Biochemist: A single tyrosine stands out in the site on our target, the lichenan-specific phosphotransferase enzyme IIB component from Lactobacillales.

The target sequence is MTKTIILACVGGLTTSMLVERINEVIHRDQLDYSFYSIGITGMNNLKNIDVLLLSPQLAYLEEKAKASLQVPVAVISDEDFELMRGEEVLRQAEVLMD

The starting nanobody is EVQLVESGGGVVQPGGSLRLSCAASGFTISEHFMYWYRQAAGIERELIASILRKGATDYVDSVKGRFTISRDNSENTMYLQMNSLRAEDTGLYYCATRADIRGPYRYVWGQGTLVTVSS

Modelled complex:
């Protein structure tokens, strides 16, 4: 079954580059993941997902997301986000889905 | 001691402008992600803008194009320029950072500055 990974974020260049890097890794390694990035309003309608990652700006929403979702939720570190470490972010999602 | 003090709030008519300031002490603002939040009565506090350590900025859709976050590192002060204000922008505005010296995701908040947009 294809696993669905969601990144909730605030728009901007750093976010766009991180998303691009994650998609590059998924394509490069032919990983069977469905990966989407969404904004804050998209968090209200999440269905059929396997893991939610939050960008650091959205850390204040972590406890609310955990309470309303039945899947793992975690916040990306400041370093992994700002340095666009797509491999590390994807690994974080993989560990959480195990 | 780590402290954030907001100022610049006030009463303004729709379409007006305000500039908020956030003076920081006890740490260097350029070494942290810095945020502006707002809280309207009866509503949860919401993120509106952020500025990263290297200066990249992010905005939520509701304020994009109207609000500008900036900072002056020599004054250790962050700003929020708010233009084209609307009634729904009314609320208590906070600056914040996450200080990692108290563990992950511990926020340091200011006291807030009130913005009222009414005719």
């Amino acid at each position: 079954m294809t696993k669905t990974i969601i990144l909730a974020c605030v728009g901007g260049l750093t976010t766009s580059m991180l998303v691009e890097r994650i998609n590059e890794v998924i394509h490069r390694d032919q990983l069977d993941y469905s990966f989407y990035s969404i904004g804050i309003t998209g968090m209200n309608n999440l269905k059929n997902i396997d893991v939610l990652l939050l960008s650091p700006q959205l850390a204040y929403l972590e406890e609310k997301a955990k309470a309303s979702l039945q899947v793992p939720v975690a916040v990306i570190s400041d370093e992994d986000f700002e340095l666009m470490r797509g491999e590390e972010v994807l690994r974080q999602a993989e560990v959480l889905m195990d | 001691e780590v402290q954030l003090v907001e100022s610049g709030g006030g009463v303004v008519q729709p379409g007006g402008s305000l500039r908020l300031s956030c003076a920081a002490s006890g740490f260097t603002i350029s070494e942290h992600f810095m945020y502006w939040y707002r809280q309207a009565a009866g509503i949860e506090r919401e993120l509106i803008a952020s500025i990263l350590r290297k200066g990249a900025t992010d905005y939520v859709d509701s304020v994009k194009g109207r609000f500008t976050i900036s900072r002056d590192n020599s004054e250790n002060t962050m700003y929020l320029q708010m233009n084209s204000l609307r009634a729904e922008d009314t609320g208590l505005y906070y600056c914040a950072t996450r200080a990692d010296i108290r563990g992950p995701y511990r926020y340091v908040w200011g006291q807030g500055t009130l913005v009222t947009v009414s005719s």

How should I read your answers?

Structural biologist: All structures and binding effects here are computed, not measured. Numbering runs sequentially along each chain, without an antibody scheme.

Biochemist: What comes of three edits in the binder's CDR2: L to Y at position 52, K to T at 54 and Y to W at 59?

Structural biologist: Predicted affinity falls sharply. Originally, L52 rests against target F81 and E82, K54's backbone hydrogen-bonds to E82, and Y59 grazes target V10. The variant has no reliable placement, and I cannot single out an edit.

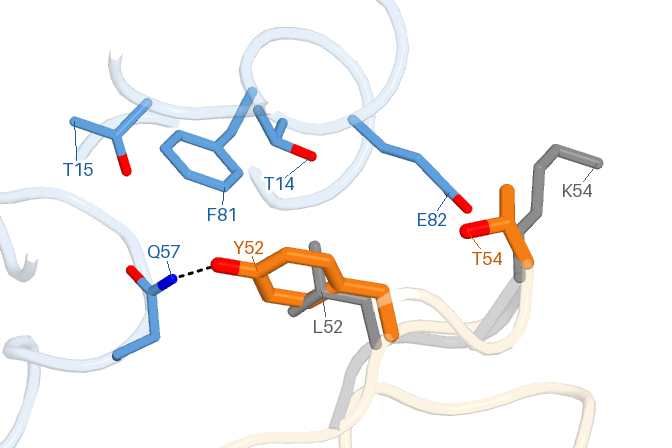
Edits L to Y at 52 and K to T at 54 near target F81 and E82, with old side chains gray, new ones orange and target residues blue. These views use one predicted model apiece and draw its polar contacts as dashes; the text counts only contacts that most of the models share.

Biochemist: And Y to N at position 35, in CDR1?

Structural biologist: The modelled interaction gets weaker. Tyrosine lies against target Q57, which asparagine hardly reaches. Binder F33 also loses target F81 and E82, and binder L47 loses Q57, so tyrosine may support its neighbors in this design.

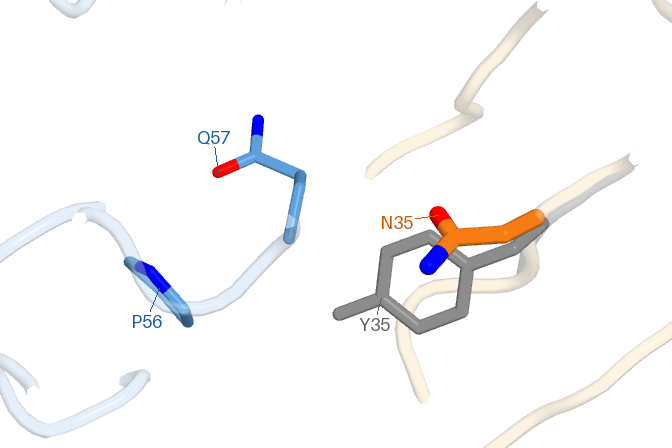
Y to N at 35, beside target P56 and Q57.

Biochemist: What about L to T at position 52?

Structural biologist: That is computed to be unfavorable. Threonine hydrogen-bonds to target E82 but gives up leucine's packing against F81 and E82, apparently a poor trade in this setting.

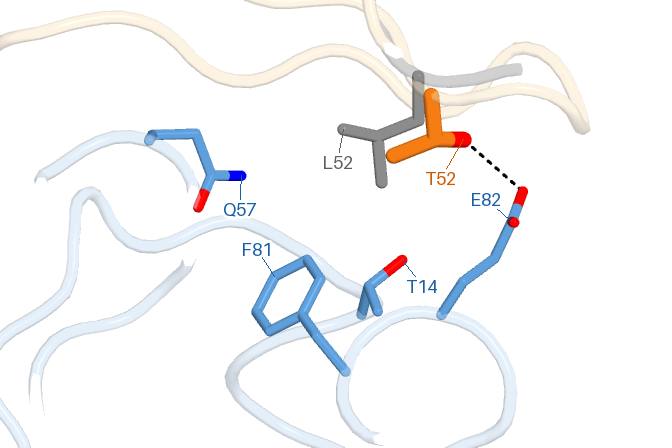
L to T at 52, near target F81 and E82.

Biochemist: Suppose we combine D to Y at position 58, P to E at 104 and Y to F at 107?

Structural biologist: Predicted affinity falls. In CDR2, Y58 touches target V10 and G11 but lacks aspartate's hydrogen bond to Q57. In CDR3, F107 contacts target A59 and Y60 but loses the bond to Y60's backbone. Position 104 makes no lasting contact either way. The lost bonds may outweigh a new one between binder Y105 and target D78.

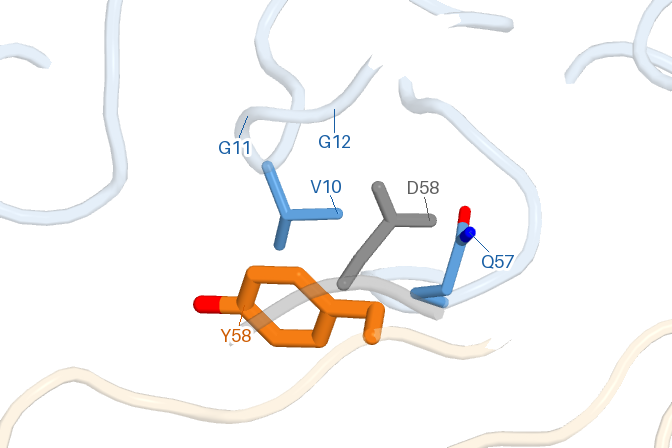
D to Y at 58, with target V10, G11 and Q57.

Biochemist: How does S to T at position 50 fare?

Structural biologist: It weakens the modelled interaction. This CDR2 serine only brushes target Q57, while threonine, with its extra methyl, sits against it. That added contact does not explain the loss.

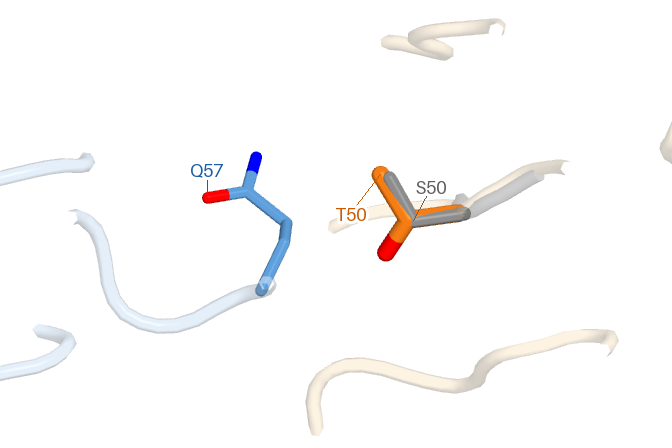
S to T at 50, beside target Q57.

Biochemist: And Y to R at position 35?

Structural biologist: It is computed to be strongly unfavorable. A flexible, charged chain may fit poorly where the ring meets target Q57, though there is no trustworthy pose to inspect.

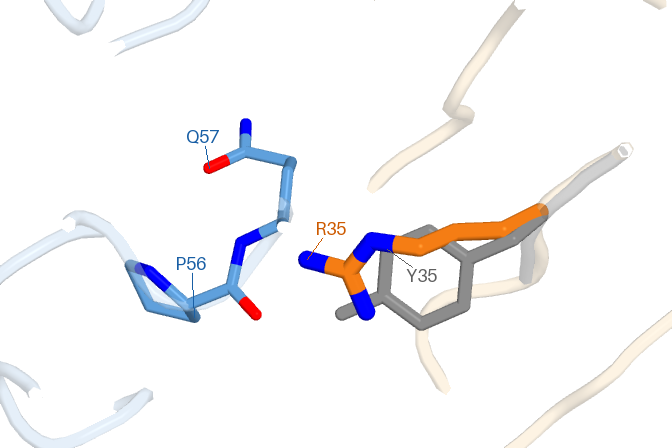
Y to R at 35, overlaid on the earlier pose near target P56 and Q57.

Biochemist: What does F to E at position 33 do?

Structural biologist: Predicted affinity drops steeply, and the binder's placement becomes uncertain. This CDR1 ring covers target P56, D78, F81 and E82. Glutamate probably sacrifices that packing while bringing negative charge near acidic residues.

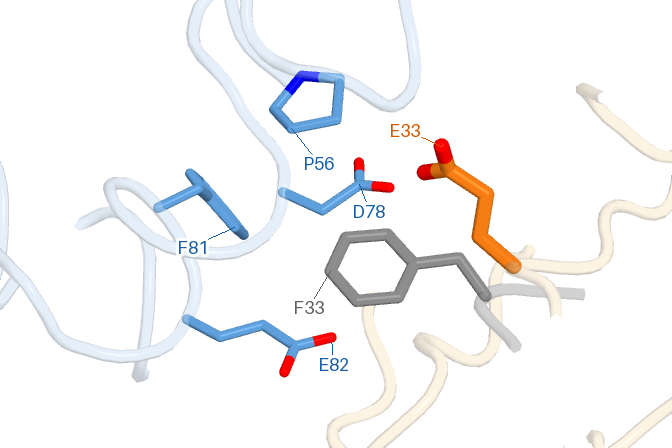
F to E at 33, among target P56, D78, F81 and E82.

Biochemist: How about Y to R at position 107?

Structural biologist: Predicted affinity is about unchanged, so tyrosine stays. Arginine still lies along target Y60 and bonds to the backbone of P56 instead of Y60, seemingly an even exchange.

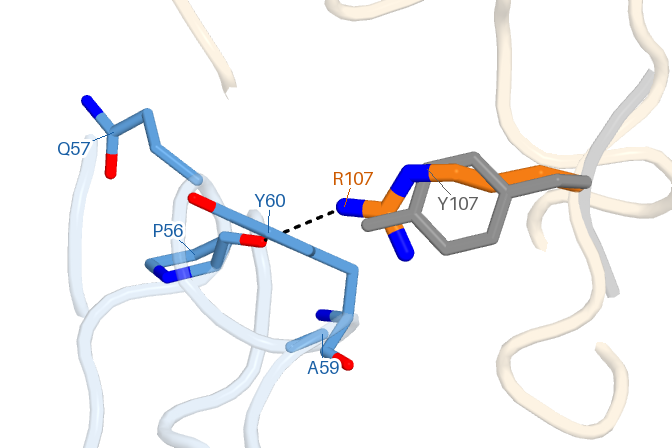
Y to R at 107, near target P56 and Y60.

Biochemist: And D to Y at position 58 alone?

Structural biologist: The modelled interaction gets much weaker, with no dependable pose. A bulky ring may suit the space by target V10 and Q57 less than a hydrogen-bonding carboxylate. Why the earlier combination suffers less is unclear.

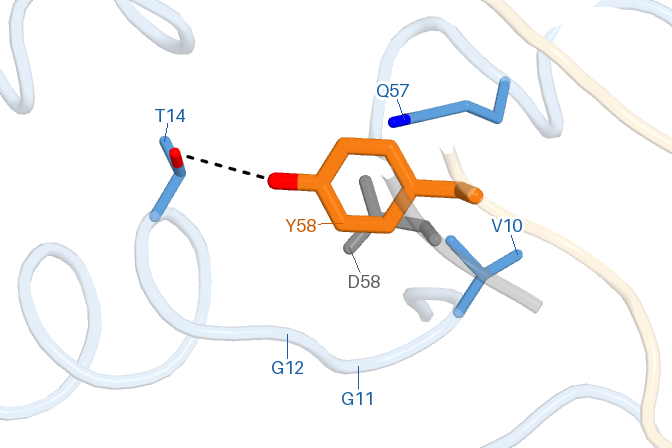
D to Y at 58, near target V10, G12 and Q57.

Biochemist: What about Y to R at position 59 with Y to D at 105?

Structural biologist: The pair is computed to be roughly neutral and is not kept. Position 59 still skims target V10. Aspartate loses Y105's contacts with target A59 and V75, including a bond to V75's backbone, which suggests these are dispensable.

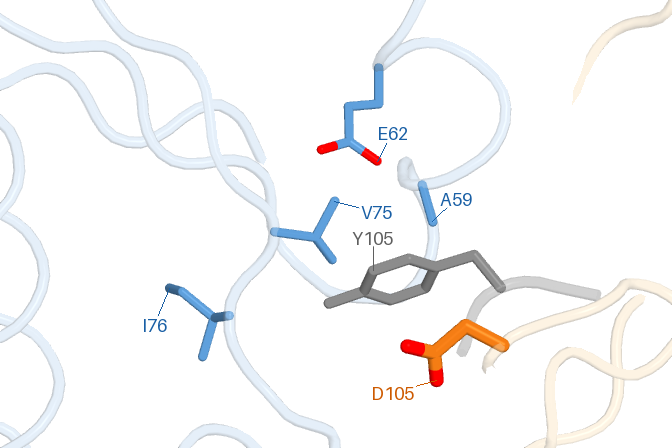
Y to D at 105, with target A59 and V75.

Biochemist: And Y to M at position 105?

Structural biologist: Predicted affinity rises, making this the best design so far. The contacts do not explain it: methionine gives up target A59 and V75 without finding a steady partner, and binder R98 loses its salt bridge to target D78.

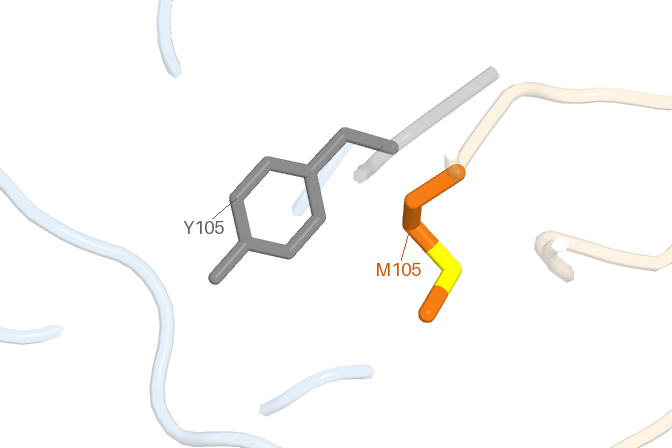
Y to M at 105, with the old binder overlaid on the new pose.

Biochemist: With M105 in place, what follows from R to H at position 53 and Y to F at 59?

Structural biologist: A far weaker modelled interaction, without a reliable pose. R53, in CDR2, forms a salt bridge with target E82 that mostly neutral histidine would struggle to keep. Y59 scarcely meets target V10, but its edit cannot be ruled out.

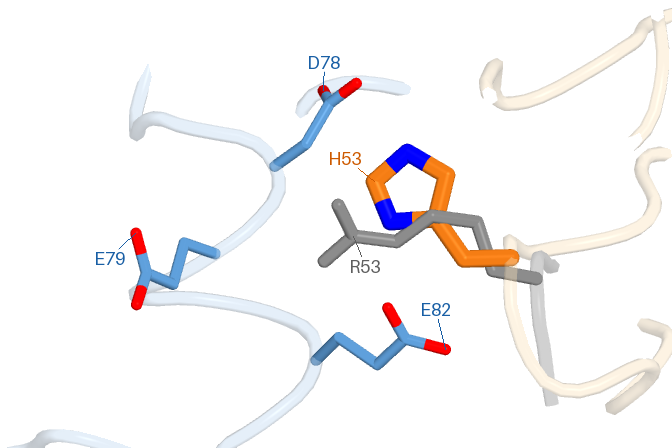
R to H at 53, near target D78, E79 and E82.

Biochemist: Consider Y to R at position 35, R to Q at 53 and R to A at 98.

Structural biologist: Together they are computed to be highly unfavorable, leaving the pose unresolved. Beforehand, Y35 bonds to target P56's backbone and touches Q57, R53 pairs with target E82, and R98 leans on target A59. Disturbing any of these could contribute.

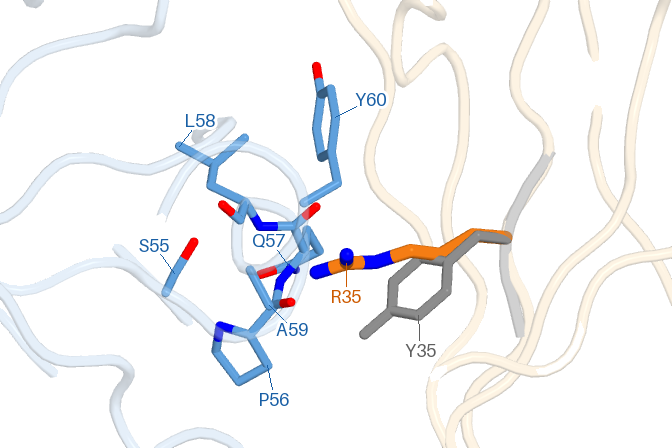
Y to R at 35, overlaid on the earlier pose beside target P56, Q57 and Y60.

Biochemist: What about Y to N at position 35, K to L at 54 and D to E at 58?

Structural biologist: The modelled interaction gets stronger, and all three carry forward. E58 retains target V10 and the bond to Q57, adds packing against G11, G12 and F81, and hydrogen-bonds to T15's side chain and backbone. L54 keeps lysine's contacts with target E82, while N35 loses the P56 bond and hardly reaches Q57. Glutamate's extra reach is a plausible cause, but no variant isolates it.

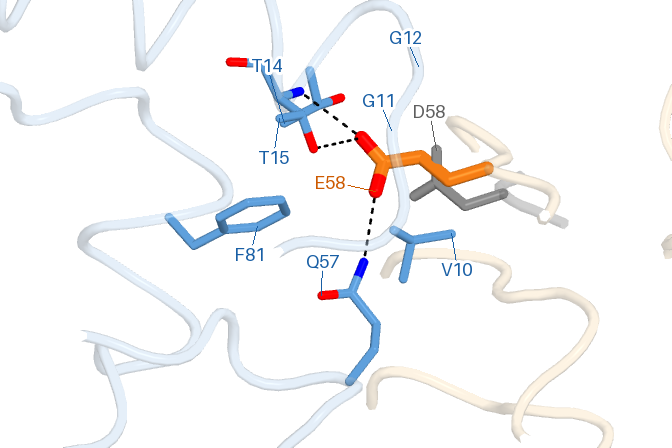
D to E at 58, with target V10, G11, G12, T15 and F81.

Biochemist: And L to N at position 52, R to Y at 98 and Y to F at 107?

Structural biologist: Predicted affinity falls a long way, and no convincing pose emerges. In the best design so far, L52 contacts target T14, F81 and E82, R98 meets target A59, and Y107 bonds to target Y60's backbone. Losing nonpolar surface at 52 or the hydroxyl at 107 might matter, as might a ring at 98.

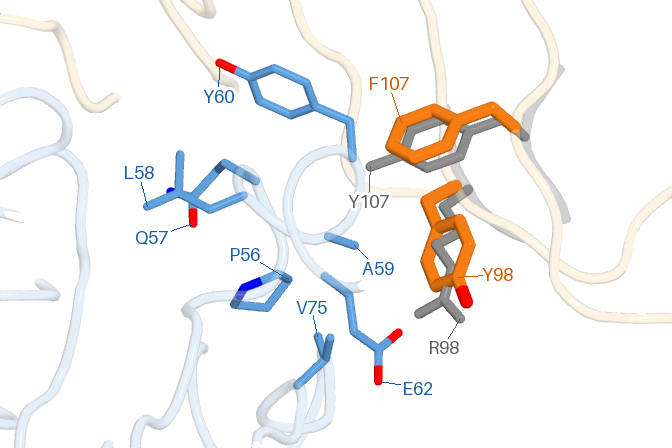
Y to F at 107 and R to Y at 98, near target A59 and Y60.

Biochemist: How do F to H at position 33 and E to D at 58 fare?

Structural biologist: They greatly weaken the modelled interaction. Histidine keeps target P56 and D78, hydrogen-bonding to the latter, but loses Q57, F81 and E82. Aspartate retreats to target V10 and Q57. Binder L47 and L52 also lose target V10 and T14, respectively. Both smaller side chains may share responsibility.

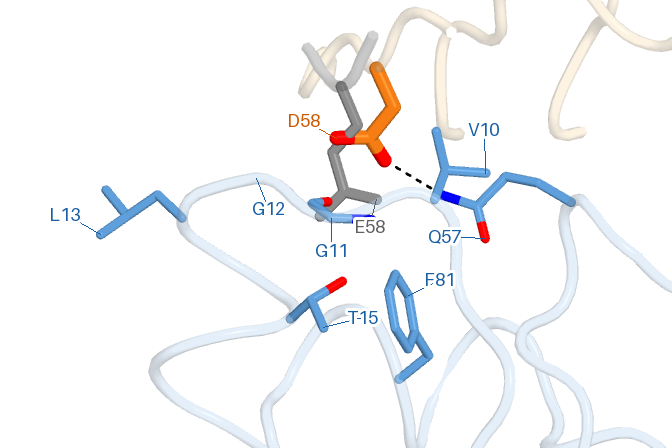
E to D at 58, near target V10, T15 and Q57.

Biochemist: What of R to H at position 53, L to Q at 54 and E to S at 58?

Structural biologist: That set is computed to be very unfavorable, with no credible placement. It probably forfeits R53's salt bridges to target E79 and E82, and serine looks too short to reach target T15. L54's packing against E82 may suffer too.

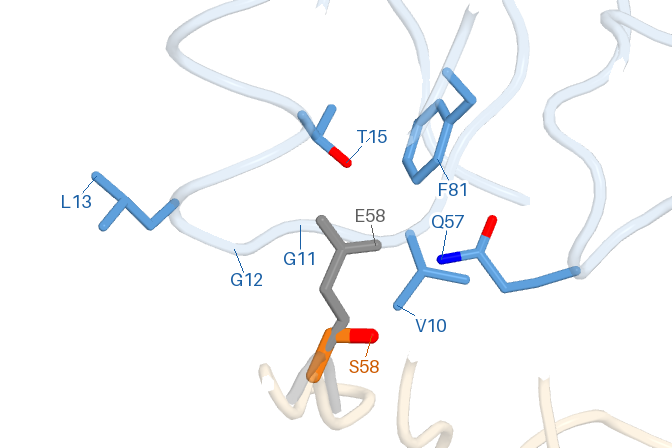
E to S at 58, with target G11, T15 and Q57.

Biochemist: And L to T at position 52 with A to N at 56?

Structural biologist: Predicted affinity rises, and both are kept. T52 holds target E82 but loses T14 and F81, while position 56 still just grazes T14. Binder E58 swaps its bond to target Q57 for one to G11's backbone, and binder Y59 gains a backbone-to-backbone bond with G11. Perhaps CDR2 settles differently. Since T52 alone is unfavorable in the starting model, the gain seems to depend on N56 or the intervening edits.

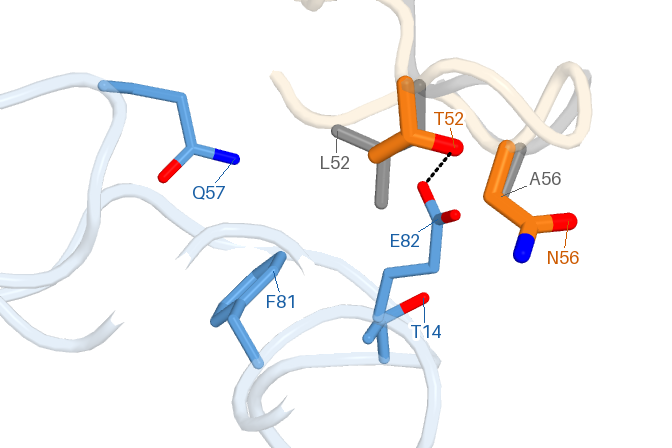
L to T at 52 and A to N at 56, near target T14, F81 and E82.

Biochemist: Which design comes out best overall?

Structural biologist: That one, carrying N35, T52, L54, N56, E58 and M105. Its interface is confidently modelled, and its predicted affinity is far above the starting design's.

Its sequence is EVQLVESGGGVVQPGGSLRLSCAASGFTISEHFMNWYRQAAGIERELIASITRLGNTEYVDSVKGRFTISRDNSENTMYLQMNSLRAEDTGLYYCATRADIRGPMRYVWGQGTLVTVSS

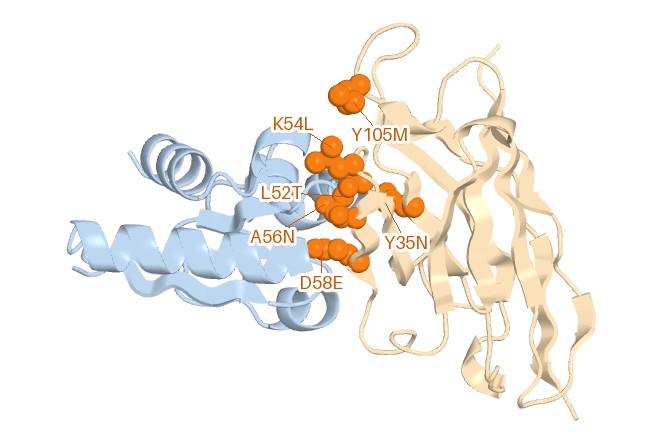
The final complex, with the target pale blue, the binder pale orange and side chains that differ from the start as orange spheres.

Biochemist: So what does this target want from a binder?

Structural biologist: The predictions favor phenylalanine at 33 over target P56 and F81, arginine at 53 opposite target E82, and glutamate at 58 reaching the target's V10 to G12 loop and T15. Framework Y37 and L47 join tyrosine at 107, where arginine is also tolerated, around target Y60, while binder E44 pairs with target K64. Methionine is preferred at 105 for no evident structural reason, and the choices at 35 and 52 depend on their surroundings.

The predictions argue against glutamate at 33, arginine at 35, threonine at 50 and tyrosine at 58, and against the combinations that remove R53 or shorten E58.